# Changing a minibinder against a Rap1a immunity protein domain

The target was a Rap1a immunity protein domain-containing protein from Methylobacteriaceae.

Target sequence: MERVMRSVFAIALVLCASQSHAQSKLSDVKKASELSAMCQPAASEAQKSYLAGFVTGAADASVGKHICLKDAVSTQQLVETFCSYLKAHPKNLNRPGGLLLGLAFSEAWPCKQ

Starting binder sequence: NRIDFASPEEKERFLEMKLDEMEALMRRQAREFERLKAQGGSPEEQAALREAHAAAFSAKFGEMPRQLQN

Folding the sequences together gives this model.
């Protein structure tokens, strides 16, 4: 099942097709704690799909700036890296999820100087 | 942009300050986008603003000292 509600979260790109554009606002303020809840083994399929879309959309928008993904990095690796970061930084879970995702990926896949 | 921290607590406080700055940027960008939509901004204008916002966010993130990113 590929039809994840990805367009809801990805975020950096918002087409006028959605009348509310609330999805881009939600992406800007979606808290890391909400995303951390989706990391749990008991998370629903919809939550897991949302999280997968969130990390892949953000990775696509960020590659080549401060995050240098290897060719073989899978969606599962992106999710596991983000979720591990959230577990390790509980004091920051009230912050926007996209900010913590940027930190998590730049730590895991830094660009060479 | 090198910063010597006297303790792990000082490093954490500095990191929190920088995260506050980046969060404030994200919130300002969200308000700016809402204003564009309320003013009837075209899809092309919305896309251009998103690109500018992404560029500004990336530039701000890249200013963060490496000590705080590790």
């Amino acid at each position: 099942m590929e039809r994840v509600m990805r367009s809801v979260f990805a975020i950096a790109l918002v087409l006028c097709a959605s009348q509310s554009h609330a999805q881009s606002k939600l992406s800007d303020v979606k808290k890391a704690s909400e995303l951390s809840a989706m990391c749990q083994p008991a998370a629903s399929e919809a939550q897991k799909s949302y999280l997968a879309g969130f990390v892949t959309g953000a990775a696509d928008a960020s590659v080549g700036k401060h995050i240098c993904l290897k060719d073989a990095v899978s969606t599962q690796q992106l999710v596991e890296t983000f979720c591990s970061y959230l577990k390790a930084h509980p004091k920051n879970l009230n912050r926007p999820g996209g900010l913590l995702l940027g930190l998590a990926f730049s730590e895991a896949w830094p660009c060479k100087q | 942009n090198r910063i010597d921290f006297a303790s792990p607590e000082e490093k954490e406080r500095f990191l929190e300050m920088k995260l506050d700055e980046m969060e404030a940027l994200m919130r300002r960008q969200a308000r700016e986008f809402e204003r564009l939509k309320a003013q009837g901004g075209s899809p092309e204008e919305q896309a251009a603003l998103r690109e500018a916002h992404a560029a500004a966010f990336s530039a701000k993130f890249g200013e963060m000292p490496r000590q705080l990113q590790n």

All structures here were computed, and every statement about binding is a prediction drawn from the modeled interface rather than a measurement.

## Design 1: Leu19Phe and Arg27Tyr

In the starting binder, the first baseline, Leu19 on helix 1 lay against target Asn92, Arg95, Leu99 and Leu103, while binder Arg27 sat near the like charge of target Lys31. Making both aromatic was predicted to destabilize the complex severely. The binder could not be placed reliably, so neither change could be singled out.

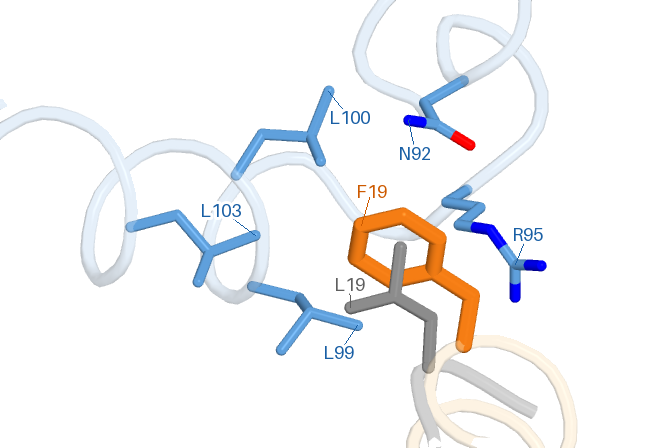
Leu19Phe overlaid on the baseline pose, with the old side chain gray, the new one orange, and target Asn92, Arg95, Leu99, Leu100 and Leu103 blue. Dashes in these pictures mark polar contacts in a single prediction; the text follows the consensus of the predictions, so the two can differ.

## Design 2: Asp20Trp

Asp20Trp replaced a helix 1 carboxylate that formed a salt bridge with target Arg95. This change alone gave a large predicted destabilization and left the binding mode uncertain. Tryptophan can stack against arginine, but here it apparently could not substitute for a small, negatively charged partner.

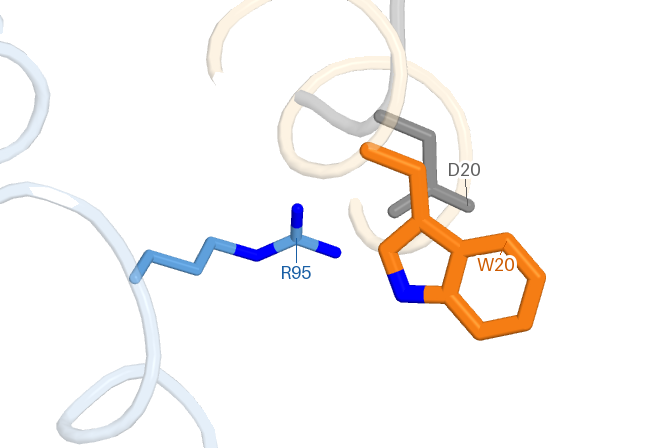
Asp20Trp on the baseline pose, beside target Arg95.

## Design 3: Glu23Asp and Phe61Tyr

Binder Glu23 paired with target Arg95 and rested on Pro96, while Phe61, on binder helix 2, met target His66, Gly102 and Leu103. Shortening the acid and adding a hydroxyl to the ring was predicted to destabilize the complex greatly. No dependable arrangement emerged. Lost reach and a buried hydroxyl were both possible causes.

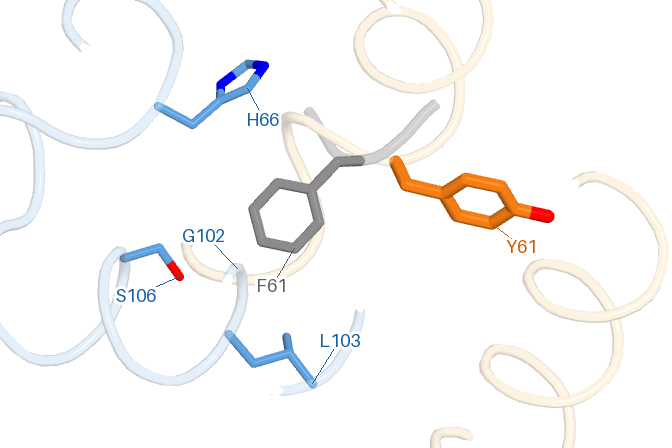
Phe61Tyr on the baseline pose, with target His66, Gly102, Leu103 and Ser106.

## Design 4: Glu12Trp and Met22Phe

These changes put rings on helix 1, where Glu12 had grazed target Lys91 and Met22 had leaned on target Leu99. The predicted complex was far less stable, and its geometry was unresolved. A rigid ring may have suited Leu99 less well than flexible methionine, but the tryptophan could equally have been responsible.

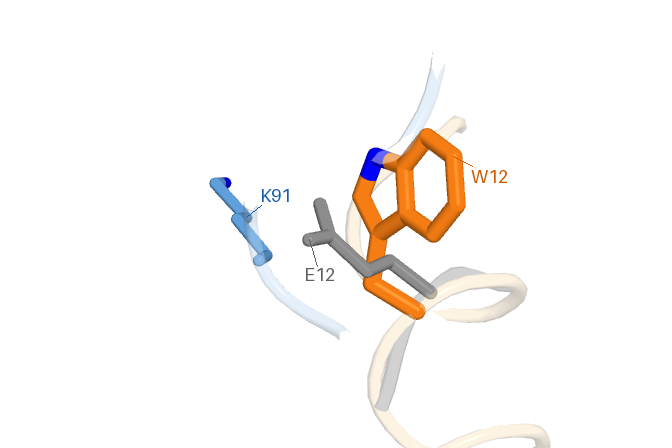
Glu12Trp on the baseline pose, near target Lys91.

## Design 5: Glu23Gln and Asn70Lys

Glu23Gln neutralized a partner of target Arg95, and Asn70Lys altered the binder's last residue, which had no lasting target contact. Together they were predicted to destabilize the complex sharply, leaving no clear placement. Glutamine has the length of glutamate but cannot form a salt bridge, which suggested that charge mattered, although the lysine was not tested separately.

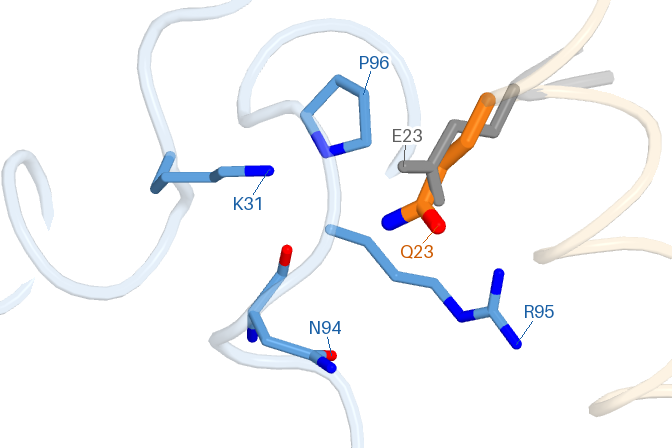
Glu23Gln on the baseline pose, among target Lys31, Asn94, Arg95 and Pro96.

## Design 6: Glu23Asp and Gln46Arg

The binder's acid facing target Arg95 and Pro96 was shortened again, now alongside a change at Gln46, a helix 2 residue without a regular target partner. A large destabilization was predicted, with no trustworthy contacts. Suspicion fell on Glu23Asp, the change shared with design 3.

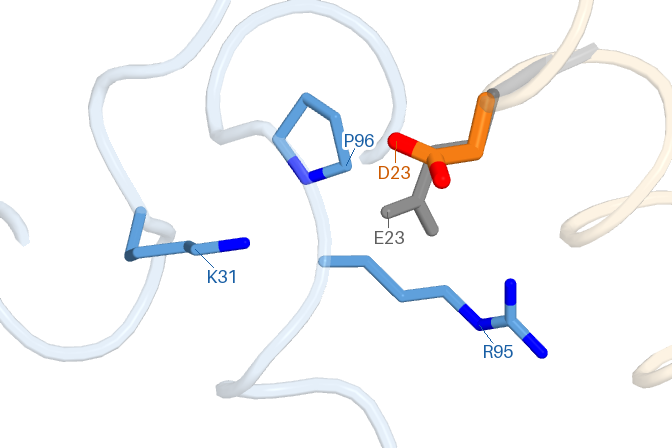
Glu23Asp on the baseline pose, with target Lys31, Arg95 and Pro96.

## Design 7: Glu12Tyr and Lys37Thr

Both helix 1 positions were peripheral: Glu12 only brushed target Lys91, and Lys37 made no consistent contact. The pair was predicted to destabilize the complex, and the binder's position became uncertain. The old contacts did not explain the loss.

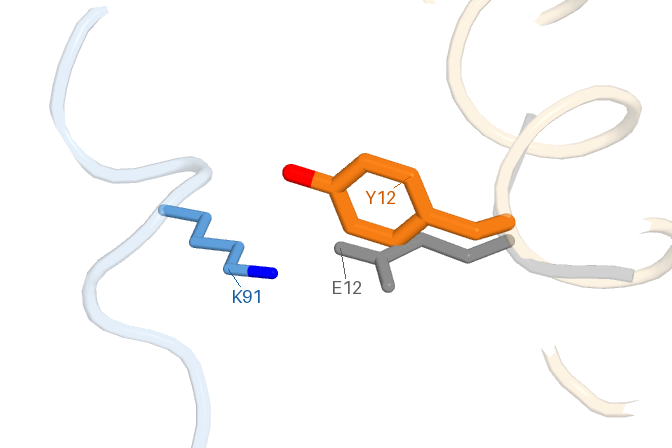
Glu12Tyr on the baseline pose, near target Lys91.

## Design 8: Asp20Lys and Glu23Leu

Binder Asp20 and Glu23, both bridged to target Arg95, became a base and a hydrophobe. The prediction was a destabilized complex without a settled pose, plausibly because charge pairing was lost. The penalty was smaller than in the earlier designs touching either acid, however, which simple electrostatics did not explain.

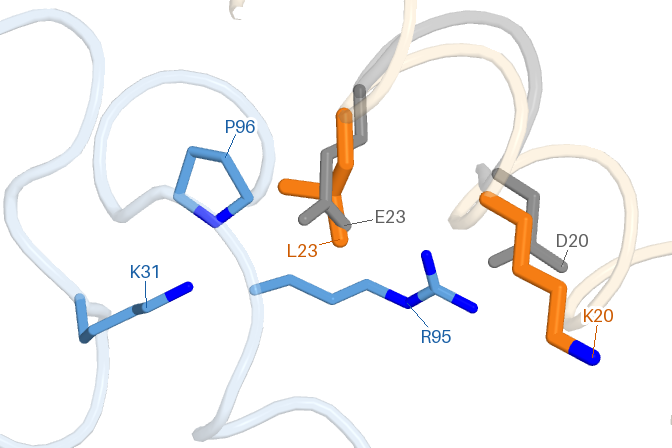
Glu23Leu and Asp20Lys on the baseline pose, facing target Lys31, Arg95 and Pro96.

## Design 9: Glu23Asp

Here Glu23Asp stood alone, removing a methylene from the side chain that reached target Arg95 and Pro96. It was predicted to destabilize the complex strongly, and no reliable pose remained. Since the charge was unchanged, reach or carboxylate geometry probably mattered. This change would have been enough to account for designs 3 and 6.

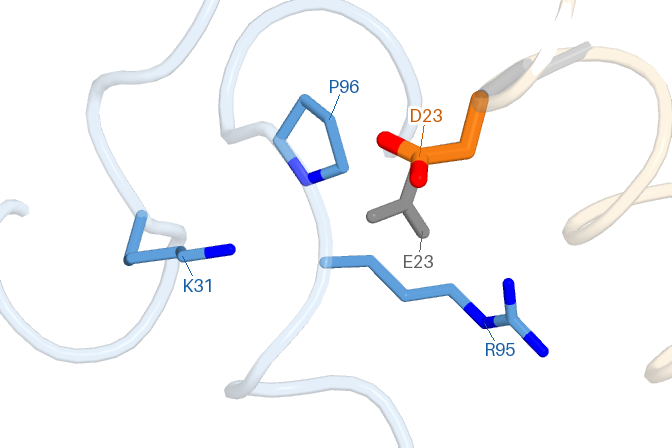
Glu23Asp overlaid on the baseline pose, beside target Lys31, Arg95 and Pro96.

## Design 10: Asp20Ser and Asn70Asp

Asp20Ser removed a charge facing target Arg95, while Asn70Asp added one at the binder's unengaged C terminus. Predicted stability fell steeply, and the interface could not be defined. Serine is small, so the missing carboxylate seemed a likelier link to design 2 than crowding, though the terminal change may have contributed.

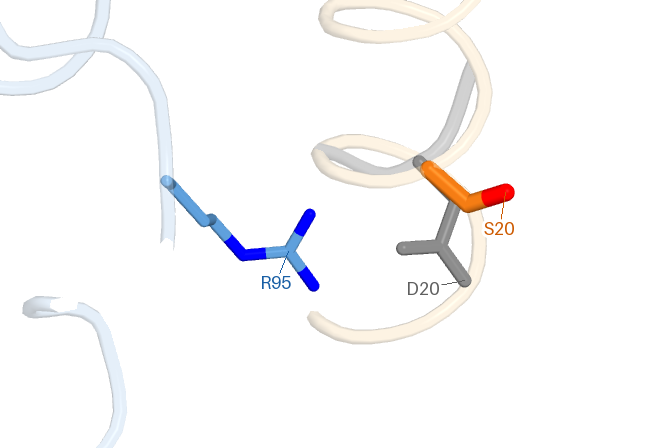
Asp20Ser on the baseline pose, next to target Arg95.

## Design 11: Glu16His and Asp20Tyr

Binder Glu16 and Asp20, a helical turn apart, both formed salt bridges with target Arg95, and Glu16 also made a backbone hydrogen bond with it. Replacing them with rings was predicted to destabilize the complex greatly, with no convincing docked arrangement. The likely cost was the loss of acids around that arginine, but the share due to Glu16His was unknown.

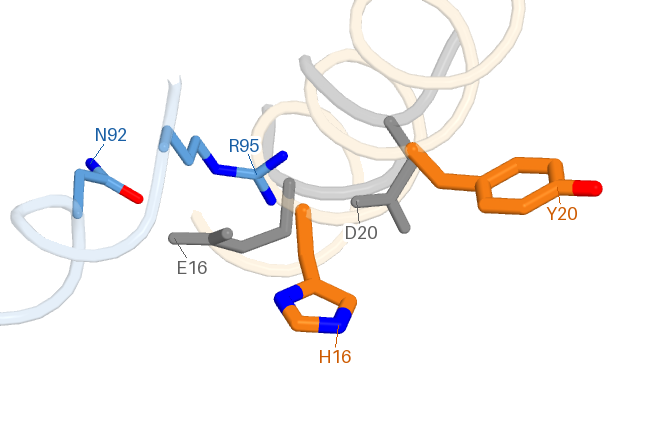
Glu16His and Asp20Tyr on the baseline pose, with target Asn92 and Arg95.

## Design 12: Glu44Ala and Ser58Asp

On helix 2, Glu44 had no persistent target contact, whereas Ser58 hydrogen-bonded with target His66, partly through backbone. The changes were predicted to stabilize the complex, and both entered the baseline.

The binder shifted, bringing Asp58 against target Ser7 while Ala44 stayed out of contact. Binder Met26 gained target Leu99, and binder Phe61 lost target His66 and Gly102. The benefit may have come from this repositioning, but it could not be assigned to either change.

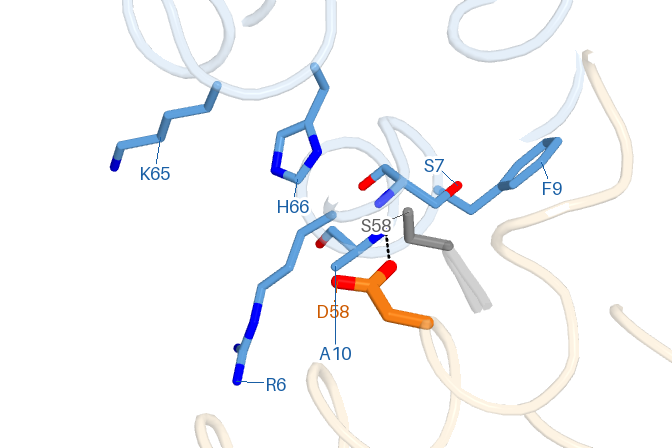
Ser58Asp with target Arg6, Ser7, Phe9, Ala10, Lys65 and His66.

## Design 13: Glu16Pro and Met26Tyr

In the new baseline, binder Glu16 bonded with target Asn92 and Arg95, and binder Met26 nestled among target Leu13, Pro96 and Leu99. A severe destabilization was predicted for these replacements, and the binder's placement was doubtful. Proline may have distorted helix 1, or tyrosine may have fitted poorly in methionine's nonpolar surroundings.

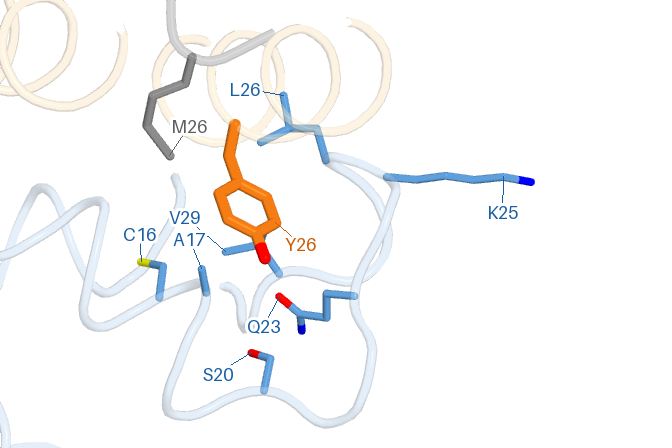
Met26Tyr on the baseline pose, with target Cys16, Ala17, Ser20, Gln23, Lys25, Leu26 and Val29.

## Design 14: Leu19Trp and Ala30Trp

Tryptophans replaced binder Leu19, which contacted target Asn92, Arg95 and Leu100, and binder Ala30, which just reached target Leu26. They were predicted to destabilize the complex heavily, leaving no interpretable interface. Added bulk at either site could have held helix 1 away from the target.

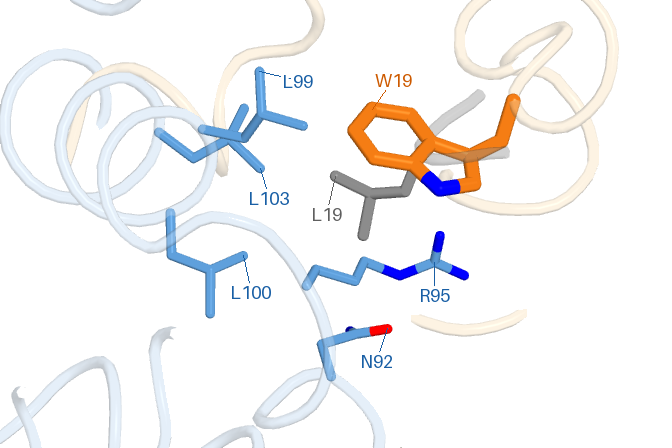
Leu19Trp on the baseline pose, among target Asn92, Arg95, Leu99, Leu100 and Leu103.

## Design 15: Leu15Phe and Met64Gln

Leu15 on helix 1 skimmed target Tyr85, His89, Asn92 and Leu103, and Met64 on helix 2 rested on that same Leu103. With both changed, the complex was predicted to be much less stable and had no well-defined pose. The ring may have lacked room, or glutamine may have been a poor neighbor for the leucine.

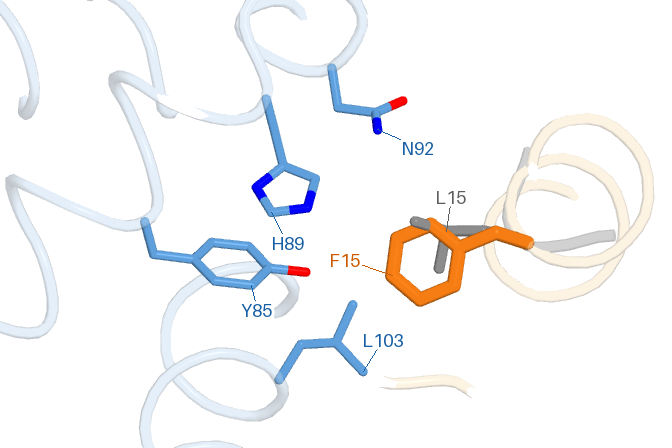
Leu15Phe on the baseline pose, with target Tyr85, His89, Asn92 and Leu103.

## Design 16: Pro65Ala

Pro65 lay within binder helix 2, against target Phe9 and Ser106. Alanine there was predicted to stabilize the complex greatly, and it joined the baseline.

Ala65 itself only grazed Ser106, but the binder moved again. Its Asp58 gained a backbone hydrogen bond with target His66, its Glu23 settled against target Arg95, and its Glu34 bonded to target Ser24, while its Met26 left target Leu99. Proline lacks the amide hydrogen that a regular helix uses, so alanine probably helped indirectly, by letting helix 2 sit better.

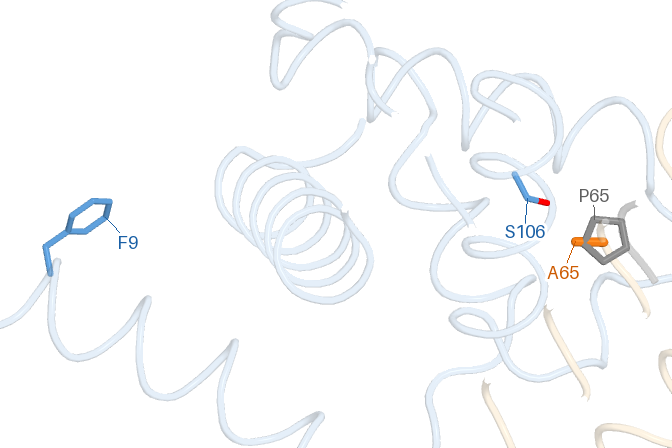
Pro65Ala beside target Phe9 and Ser106.

## Design 17: Glu16Asp and Leu19Phe

Binder Glu16 engaged target Asn92 and Arg95, and binder Leu19 touched those residues as well as target Leu99, Leu100 and Leu103. Shortening the first and enlarging the second was predicted to destabilize the complex.

Asp16 kept the salt bridge but lost the hydrogen bond to Asn92, and Phe19 retained leucine's neighbors. Binder Phe57 and Leu68 picked up target Leu99 and Leu103, respectively. Meanwhile, binder Glu23 lost its packing against target Arg95, binder Glu34 its bond to target Ser24, and binder Phe61 its contact with target Leu99. The ring could thus be accommodated, but the pair seemed to cost more than it gained.

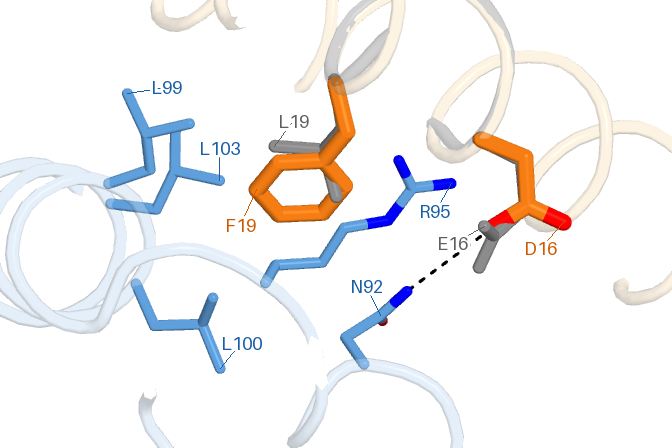
Leu19Phe and Glu16Asp, with the baseline binder overlaid on the new pose, near target Asn92, Arg95, Leu99, Leu100 and Leu103.

## Design 18: Lys11Arg and Met64Thr

Lys11 on helix 1 had no regular target partner, while Met64 on helix 2 lay against target Leu103. The prediction was a stabilized complex, and both changes were carried forward.

Arg11 formed a salt bridge with target Glu107, and Thr64 only brushed Leu103. Binder Glu12 and Leu15 engaged target His89, and binder Asn70 hydrogen-bonded to Glu107. In exchange, binder Glu16 lost its bonds to target Asn92 and Arg95, and binder Met26 left target Pro96. Arginine's longer reach and broad charged group may have anchored this end of helix 1, although neither change was tested alone.

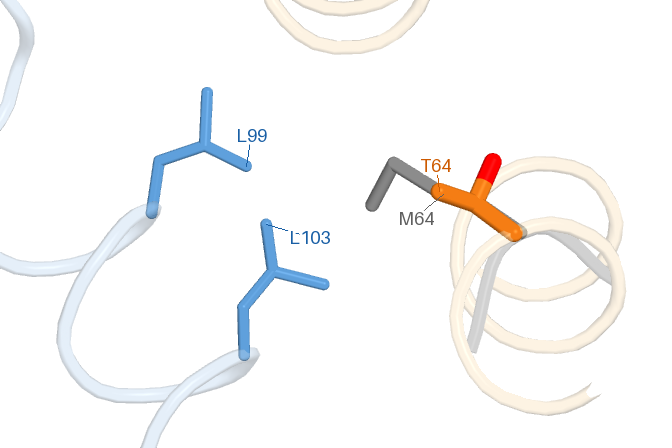
Met64Thr near target Leu99 and Leu103.

## Design 19: Arg11His and Leu19Asp

These changes replaced the binder's salt-bridge partner for target Glu107 and its leucine among target Asn92, Arg95, Leu99, Leu100 and Leu103. They were predicted to destabilize the complex drastically, and no credible pose was found. Histidine is shorter than arginine and mostly neutral, and burying aspartate among leucines is costly, so either could have been the cause.

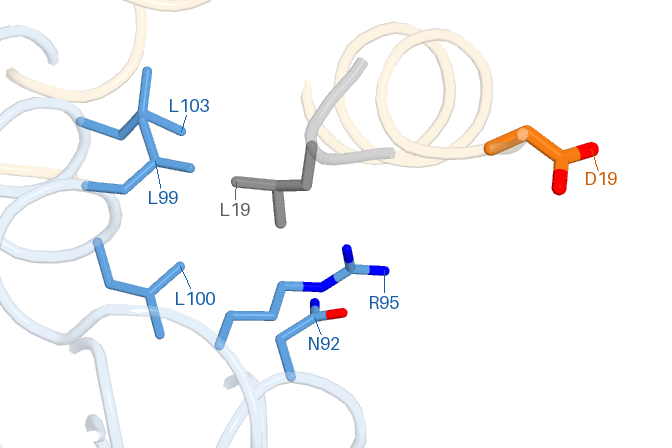
Leu19Asp on the baseline pose, among target Asn92, Arg95, Leu99, Leu100 and Leu103.

## The final design and what the predictions favored

Design 18 was the best overall. It carried Lys11Arg, Glu44Ala, Ser58Asp, Met64Thr and Pro65Ala, and its confidently modeled complex was predicted to be far more stable than the starting one.

Final binder sequence: NRIDFASPEERERFLEMKLDEMEALMRRQAREFERLKAQGGSPAEQAALREAHAAAFDAKFGETARQLQN

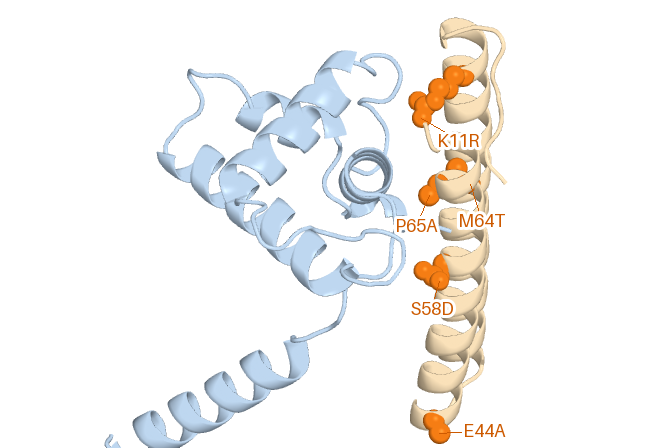
The whole final complex, with the target pale blue, the binder pale orange, and side chains that differ from the start as orange spheres.

The predictions favored acids at binder positions 20 and 23, facing target Arg95, with the full length of glutamate at 23. The salt bridge from binder Glu16 appeared more dispensable. Beside these acids, the target's Leu99, Leu100 and Leu103 were covered by nonpolar side chains, the binder's Leu19, Met22 and Phe61. Every design that altered these fared worse, although each also carried a second change.

On helix 2, alanine in place of proline at 65 was the clearest predicted gain. Aspartate at 58, bonded to target His66, and arginine at 11 on helix 1, paired with target Glu107, were each favored as part of a double change. The predictions argued against removing the acids at 20 and 23 or shortening Glu23 and, less certainly, against a charge at 19 or new aromatic bulk along the contact face of helix 1.